# Substitutions in a minibinder directed at RimI

A tryptophan one residue from the C terminus marks the site considered here on RimI, the ribosomal protein S18 acetylase from Sphaerotilaceae. Besides this aromatic tail, the site includes an exposed stretch of backbone and a largely nonpolar surface between strand and helix.

Target sequence: MPQSPLVEKHLTIEPVDPNGVDAMQLMEELNQRLEKITGATGAAGFDPAALHAGRAVFLLARDEQGRPAGCGALRPLEGAGAAPVAELKRMYARAPGRGIGAAVLMALEQAAWGMGYRAIWLQTRRVNAQACAFYRRHGYHDIPLFGRHVGRTDSVCLGKRLQRQEETAWT

Starting binder sequence: SKYTLTEQILLIVLWVMMKKPGPGAEEYAKNNPELKKILEILKENPNISYQELIKKAEEYLKKLKQ

Modelled complex:
Amino acid sequence: MPQSPLVEKHLTIEPVDPNGVDAMQLMEELNQRLEKITGATGAAGFDPAALHAGRAVFLLARDEQGRPAGCGALRPLEGAGAAPVAELKRMYARAPGRGIGAAVLMALEQAAWGMGYRAIWLQTRRVNAQACAFYRRHGYHDIPLFGRHVGRTDSVCLGKRLQRQEETAWT
Amino acid sequence: SKYTLTEQILLIVLWVMMKKPGPGAEEYAKNNPELKKILEILKENPNISYQELIKKAEEYLKKLKQ
């Protein structure tokens, strides 16, 4: 079973300090997973201090026992000037197939809209087929390589234009 | 958690909107009296942390889950 609505009902997601112990643990697990897949951690492309500038957020998901379960971050796209594009960084779910990544991504997309962004761009490595499939399933499309990724044949860049979603009635 | 995922997302969105104020927060909350209350808290506490917002909002949001 790919996902369960019950897992989504029992997740908590909140903005947190990326220098906190739980956030750092999840990001270290992500680094280790990326190293196995690609030979590189991606840590050099992410500075937690950049998330203290405005228009950035780091979200942490916890399971119903309060244990860290996943994370993701948005920051302004470097070098974009006034363009309303966020860069997605540090997406990670501890357990695949439980809807954790989808829930964090949904929350980030809505937060990006709320911060004034109208598109999200990201980079992943071509060999990371699971990440590519995940983003494409959620409406991300191939875009030209951007920023420091230009010329990197081992990279895939994906993007999505954001739509305002209506608030859901409380039920 | 006491909140559905949808409710958590709405709260996060209002919180981030008020970190960089613009005309959108009133419009975003216009059809939801519970979100209007959260917006009032954010206006009164413009530098509030998310965790403190949750504490202030907790009893109000409980009424949303009948």
């Amino acid at each position: 079973m790919p996902q369960s609505p019950l897992v989504e009902k029992h997740l908590t997601i909140e903005p947190v300090d990326p220098n906190g112990v739980d956030a750092m643990q999840l990001m270290e697990e992500l680094n280790q997973r990326l190293e196995k897949i690609t030979g590189a951690t991606g840590a050099a492309g992410f500075d937690p201090a950049a998330l203290h500038a405005g228009r950035a957020v780091f979200l942490l998901a916890r399971d119903e026992q309060g244990r860290p379960a996943g994370c993701g971050a948005l920051r302004p796209l470097e070098g974009a000037g006034a363009a309303p594009v966020a860069e997605l960084k540090r997406m990670y779910a501890r357990a695949p197939g439980r809807g954790i990544g989808a829930a964090v991504l949904m929350a980030l997309e809505q937060a990006a809209w709320g911060m004034g962004y109208r598109a999200i761009w990201l980079q992943t490595r071509r060999v990371n087929a699971q990440a590519c499939a995940f983003y494409r399933r959620h409406g991300y499309h191939d875009i030209p390589l951007f920023g420091r990724h230009v010329g990197r044949t081992d990279s895939v860049c994906l993007g999505k234009r954001l739509q305002r979603q209506e608030e859901t009635a409380w039920t | 958690s006491k909140y559905t995922l949808t409710e958590q997302i709405l709260l996060i969105v209002l919180w981030v909107m008020m970190k960089k104020p613009g005309p959108g927060a009133e419009e975003y909350a216009k059809n939801n009296p519970e979100l209007k209350k959260i917006l009032e808290i954010l206006k009164e506490n413009p530098n509030i942390s998310y965790q403190e917002l949750i504490k202030k909002a907790e009893e109000y949001l409980k009424k949303l889950k009948q």

The 66-residue binder lays its first helix across the site, while its third helix meets the tryptophan, target W170, and its fourth reaches target E14 and P15. All structures and effects on binding described here come from computation, not experiment. Each variant is built on, and compared with, the best design so far, called the current lead. Residues belong to the binder unless assigned to the target.

## V16->L and N31->S

V16, in helix 1, rests against target A111, G114 and M115, while the loop residue N31 only grazes target E167. With leucine and serine in their places, the design is far less likely to bind, by the model. No reliable pose emerges. Leucine may be too long for so close a fit, but its effect cannot be separated from that of serine.

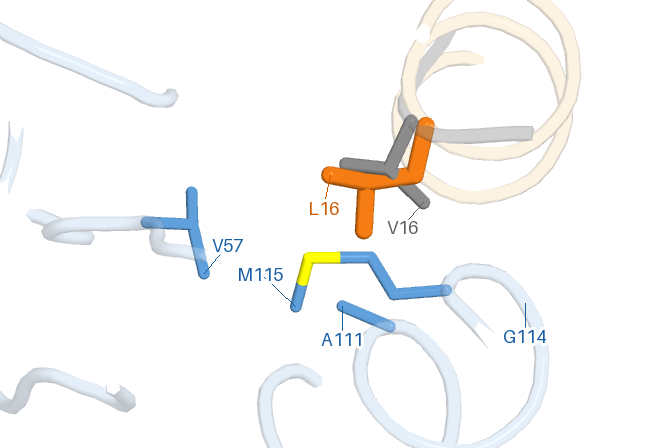
V16->L is overlaid on the earlier pose, with the old side chain in gray, the new one in orange and target V57, A111, G114 and M115 in blue. Throughout, dashed lines are the polar contacts of just the one model drawn; only those that persist from model to model count as bonds in the text.

## L10->M and E34->Y

L10 in helix 1 and E34 in helix 3 both contact target W170, and L10 also meets target E167. The model makes binding far less likely with methionine and tyrosine here, and cannot place the binder with confidence. A longer chain and a bulky ring may crowd the tryptophan.

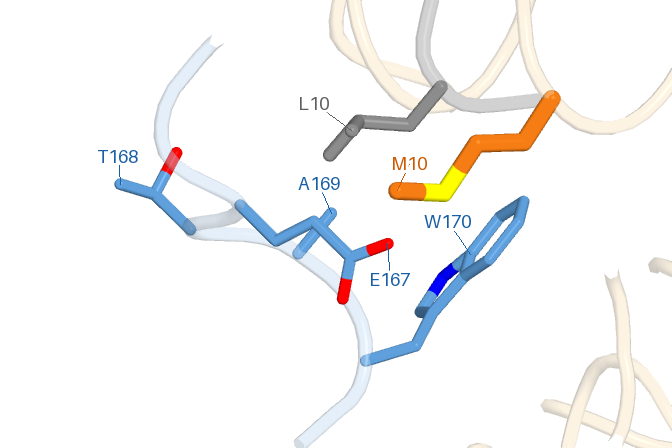
L10->M is shown beside target E167, T168, A169 and W170.

## Q8->V and K20->I

In helix 1, Q8 hydrogen-bonds to the backbone of target L11 and I13, and K20 lies against the similarly charged target R55. Replacing them with valine and isoleucine sharply lowers the predicted likelihood of binding. The pose is uncertain, but valine's side chain cannot form hydrogen bonds, a loss that may outweigh any relief of charge repulsion.

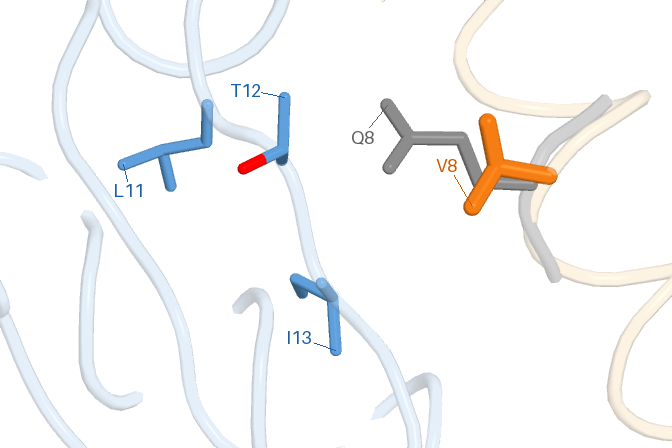
Q8->V is overlaid on the earlier pose near target L11, T12 and I13.

## I12->S and Q51->M

I12, in helix 1, sits among target I13, P15 and L59, and Q51, in helix 4, hydrogen-bonds to the backbone of target P15. This variant is computed to be much less likely to bind, and it has no dependable pose. A small, polar serine would plausibly leave the nonpolar patch uncovered, although methionine may contribute.

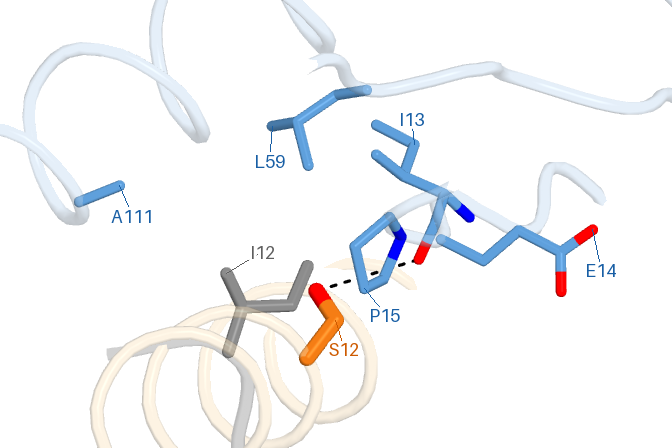
I12->S appears with target I13, E14, P15, L59 and A111.

## Y3->Q and N32->M

Both positions lie in loops: Y3 has no steady partner, and N32 brushes target E167, T168 and W170. Binding becomes far less likely in the model once they are glutamine and methionine. No clear pose results, and the sparse original contacts do not explain the loss.

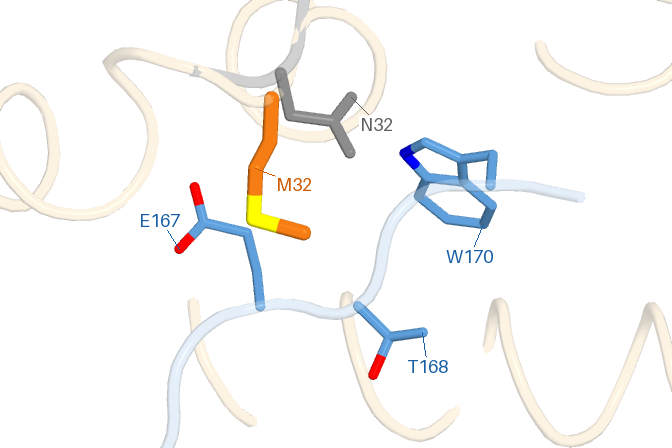
N32->M is overlaid on the earlier pose beside target E167, T168 and W170.

## Q8->V and K20->G

Valine again replaces the glutamine that bonds to the target backbone, while glycine removes the side chain next to target R55. By the model, this design is far less likely to bind, and its placement is unresolved. The shared Q8->V is a natural suspect, but both variants carrying it also lose K20. The starting design remains the current lead.

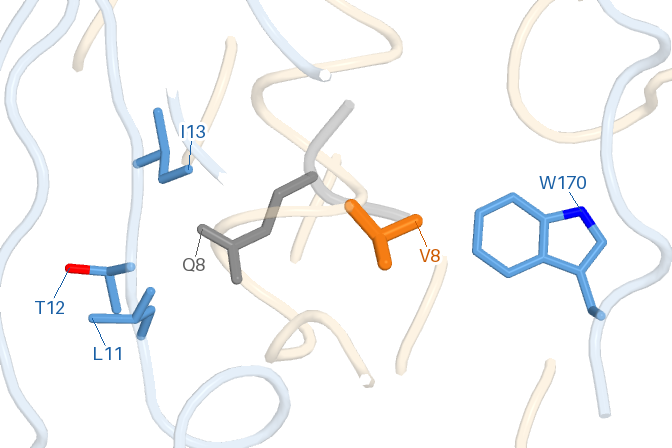
Q8->V is overlaid on the earlier pose with target L11, T12, I13 and W170.

## Q51->K and L61->I

In helix 4, Q51 bonds to the backbone of target P15, and L61 lightly touches target W170. The variant is more likely to bind, by the model, and becomes the current lead. K51 only skims target E14, I61 stays marginal, and E7 gains a hydrogen bond to the backbone of target T171. Positive charge near the target glutamate may help, though neither substitution is tested alone.

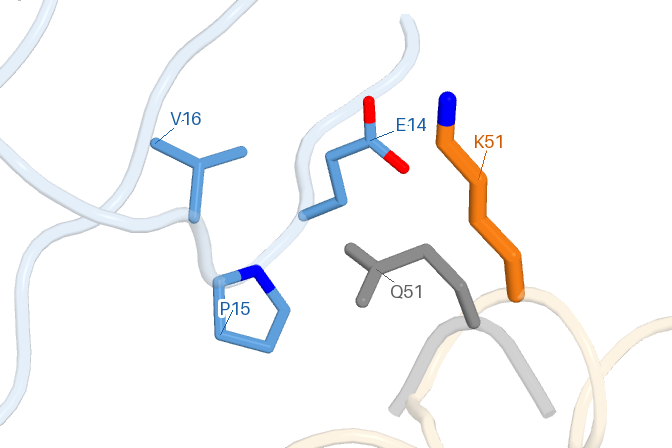
Q51->K is shown near target E14, P15 and V16.

## V13->H and W15->Y

Within helix 1, V13 leans on target Q110 and W15 on target P15. Introducing histidine and tyrosine greatly reduces the modelled chance of binding. H13 hydrogen-bonds to target Q110 and reaches target G114, and Y15 keeps the proline contact. However, E7 loses its backbone bond and Y28 leaves target W113, so the new hydrogen bond may come at the expense of the wider fit.

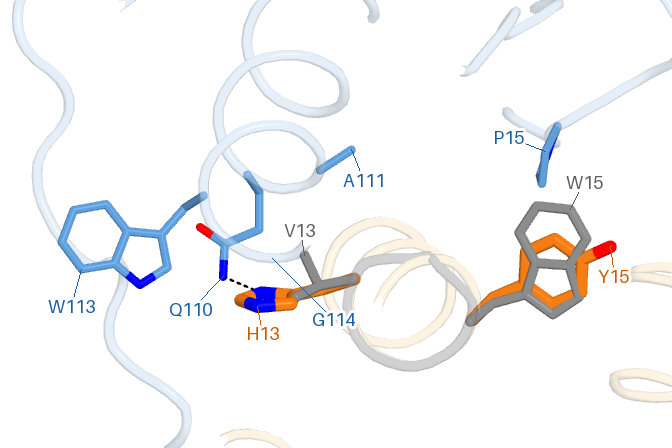
V13->H and W15->Y appear with target P15, Q110, A111, W113 and G114.

## L10->K and K65->S

In the current lead, L10 contacts target E167, and K65, at the end of helix 4, just reaches target T171. The model rates this pair of substitutions as making binding far less likely. K10 bonds to the backbone of target T168 and lies against target W170, but V16 loses target A111, and Y28 loses target W113 and R164. A charge at position 10 may unsettle the packing around the tail.

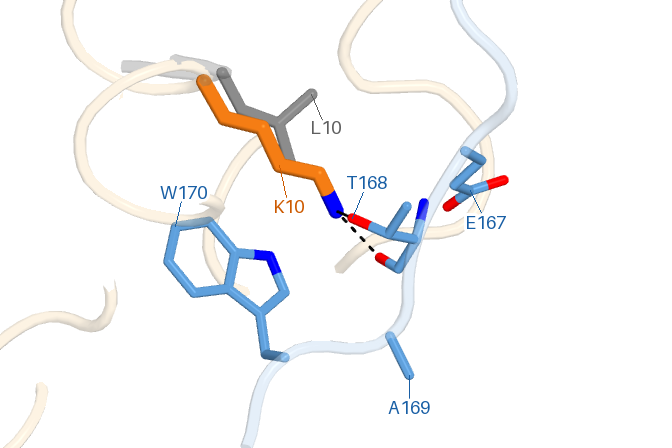
L10->K is shown with target E167, T168, A169 and W170.

## V13->I and W15->Y

Isoleucine enlarges the valine facing target Q110, and tyrosine again replaces the tryptophan over target P15. The resulting design is predicted to be far less likely to bind and lacks a trustworthy pose. Position 13 may have little spare room, or position 15 may need the larger ring; the two variants with W15->Y cannot distinguish these readings.

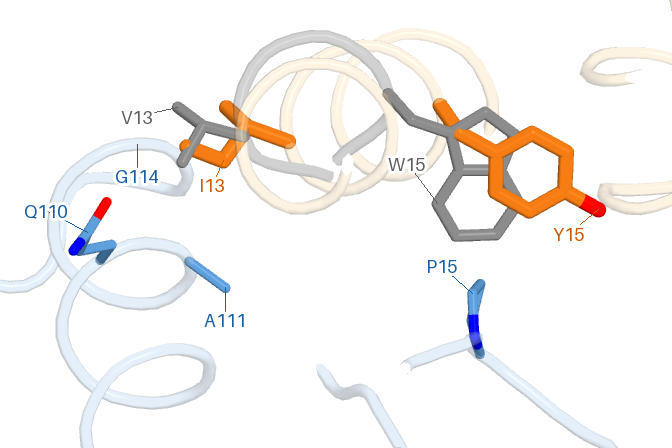
V13->I and W15->Y are drawn beside target P15, Q110, A111 and G114.

## L5->P and E7->R

Early in helix 1, L5 touches target E8, I13 and A103, while E7 contacts target W170 and bonds to the backbone of target T171. With proline and arginine, binding is less likely according to the model. The binder shifts: P5 meets target Q165, R7 stays on the tryptophan, Q8 loses its bond to target L11, and I9 leaves target M106. Proline may alter the start of the helix, although the charge reversal could also matter.

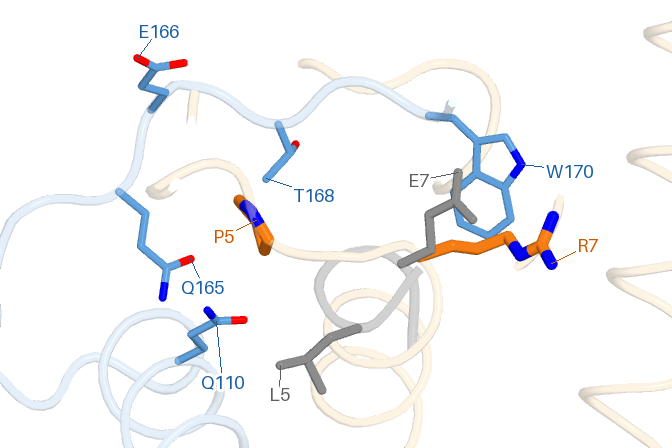
L5->P and E7->R appear near target Q165, T168 and W170, with the old binder overlaid on the new pose.

## P21->G and K65->A

P21, in the loop after helix 1, makes no lasting target contact, and K65 scarcely reaches target T171. By the model, this variant is far more likely to bind, and both substitutions are carried forward. Neither new residue holds a contact, but K20 now bonds to the backbone of target A56 and T6 meets target T168, while L5 and I12 lose some packing. Glycine may let the helix end settle differently, and alanine may favor helix 4, so the benefit is probably indirect.

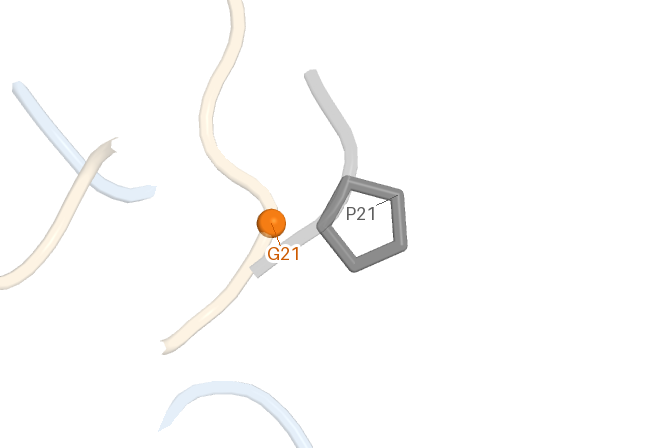
P21->G is shown with no target residue close enough to draw.

## E34->V and I54->K

E34 lies against target W170, whereas I54, in helix 4, has no stable target partner. Valine and lysine make the design more likely to bind in the model, and it takes over as the current lead. V34 keeps the tryptophan contact, K54 forms a salt bridge with target E14, and E7 trades its bond to target T171 for one to target W170. Either a less polar setting for the ring or the charge pair could account for the gain.

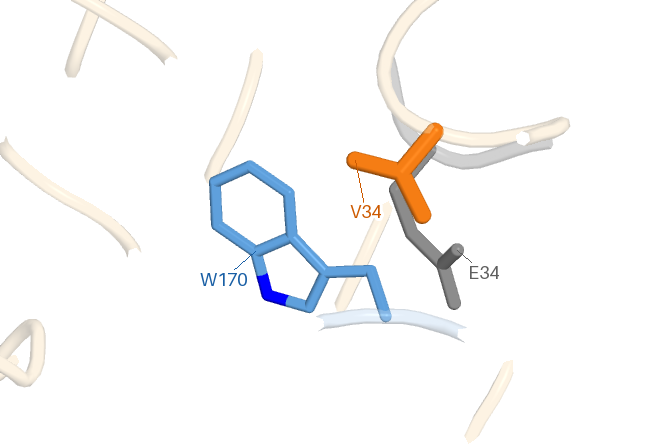
E34->V is shown next to target W170.

## I12->L and L35->K

I12 now contacts target I13 and L59, and L35, in helix 3, adjoins target W170. The predicted likelihood of binding is about the same after these substitutions, and the current lead is kept. L12 reaches target P15, L59, A107 and A111. K35 forms a salt bridge with target E167 but approaches the positive target R164, and Y28 and N32 lose hydrogen bonds to the tail. Gains and losses appear to cancel.

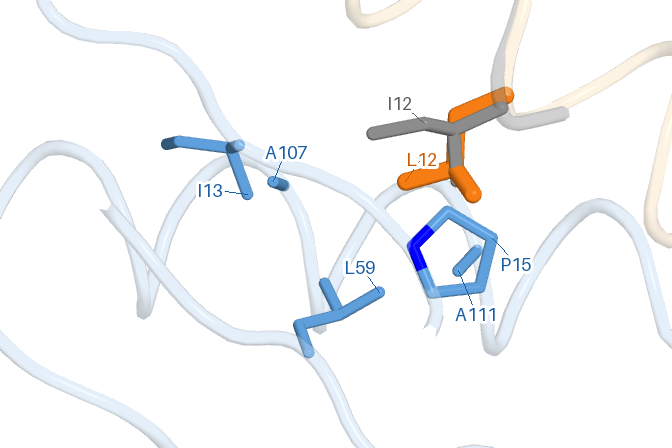
I12->L appears among target I13, P15, L59, A107 and A111.

## G24->H and K54->L

The loop residue G24 has no steady contact, while K54 pairs with target E14. The model finds this variant about as likely to bind as the current lead, which stays in place. Neither new side chain engages the target, but K20 gains a bond to the backbone of target L51 and P23 meets target G116. The salt bridge from K54 thus seems dispensable, unless these contacts compensate.

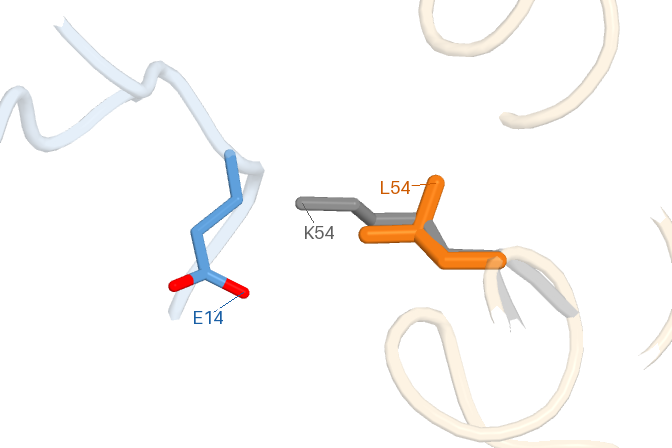
K54->L is drawn with target E14.

## L5->F and I9->V

Along helix 1, L5 touches target A103, and I9 covers target M106, A107 and Q110. Enlarging the first and shortening the second leaves the computed chance of binding essentially unchanged, and neither is retained. F5 spans target I13, A103 and M106, while V9 keeps only target A107 and Q110. The ring may fill in for the contact that valine gives up.

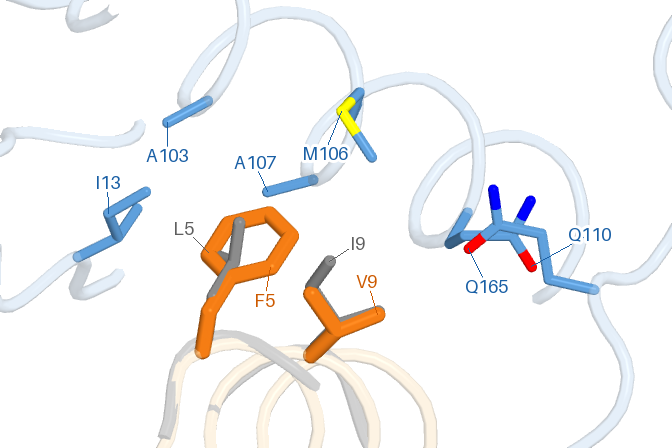
L5->F and I9->V are shown with target I13, A103, M106, A107 and Q110.

## Q8->S and V13->N

Q8 bonds to the backbone of target L11 and I13 and touches target T12, while V13 rests on target Q110. Serine and asparagine yield a design far less likely to bind, by the model. S8 touches target I13 without either hydrogen bond, N13 remains on target Q110, and Y28 loses target R164. Serine is probably too short to bridge to the backbone, and asparagine, a poorer fit for nonpolar packing, may add to the cost.

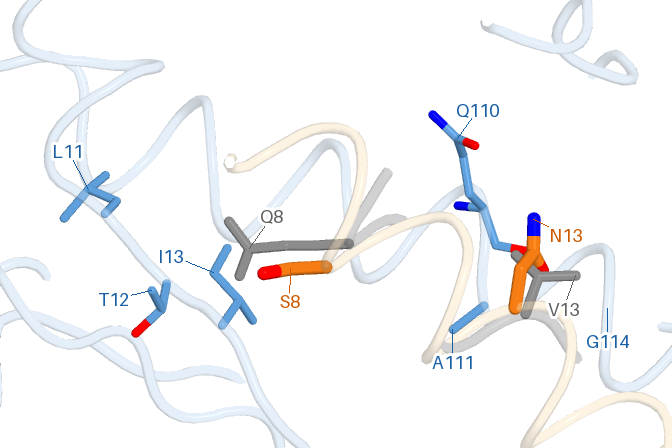
Q8->S and V13->N appear with target L11, T12, I13, Q110, A111 and G114.

## E7->V and L10->N

E7 and L10 both lie against target W170, and E7 also hydrogen-bonds to it. This variant is less likely to bind in the model and is set aside. V7 and N10 still touch the tryptophan, but that hydrogen bond is gone, as is the one from N32 to the backbone of target A169. Reversing the polar and nonpolar character of these positions probably suits the tail less well.

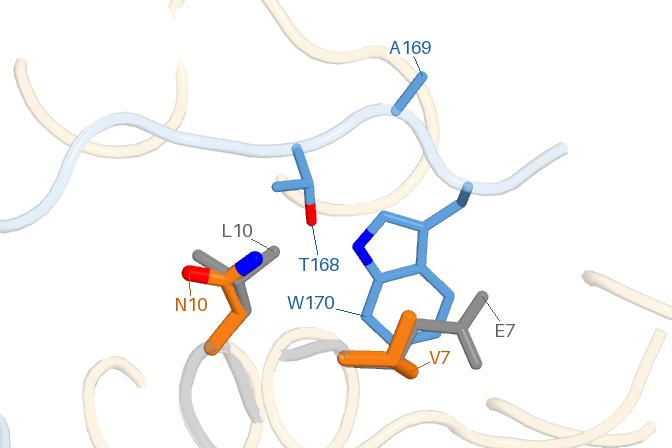
E7->V and L10->N are drawn beside target T168, A169 and W170.

## The design and its interface

The best design overall carries P21->G, E34->V, Q51->K, I54->K, L61->I and K65->A. By the model it is far more likely to bind than the start, and its interface is predicted with confidence.

Its sequence is: SKYTLTEQILLIVLWVMMKKGGPGAEEYAKNNPVLKKILEILKENPNISYKELKKKAEEYIKKLAQ

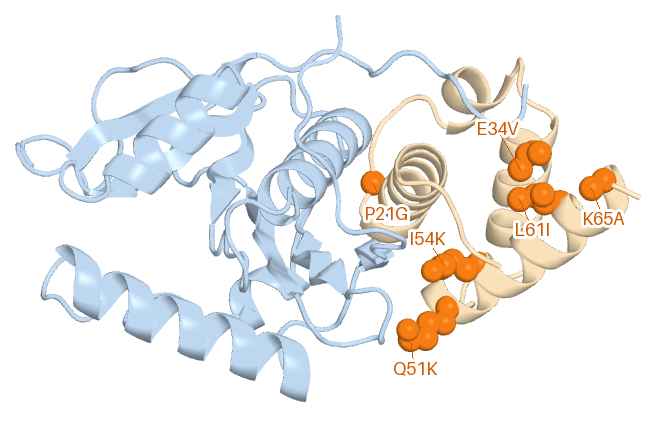
The whole complex shows the target in pale blue and the binder in pale orange, with side chains that differ from the start as orange spheres.

The predictions favor a largely nonpolar first helix with a glutamine at position 8, long enough to bond to the backbone of target L11 and I13. Positions 5, 9 and 12 suit hydrophobic side chains, with some latitude in shape. The favored designs keep compact valines at 13 and 16 against the target helix, and tryptophan at 15 over target P15. Glycine at 21, introduced together with alanine at 65, accompanies a bond from K20 to the target backbone.

Around target W170, the predictions favor nonpolar side chains at 10, 34, 35, 38 and 61, with E7, Y28 and N32 supplying hydrogen bonds to the tail. Lysines at 51 and 54 both pair with target E14 in the best design, although K54, like L35, appears replaceable.

Because the substitutions come in pairs, the cautions are inferences. The predictions argue against shortening Q8, placing polar residues at 10 or 12, enlarging V13 or V16, shrinking W15, and putting proline at 5. They also suggest that a new hydrogen bond is worth little when the surrounding packing is lost.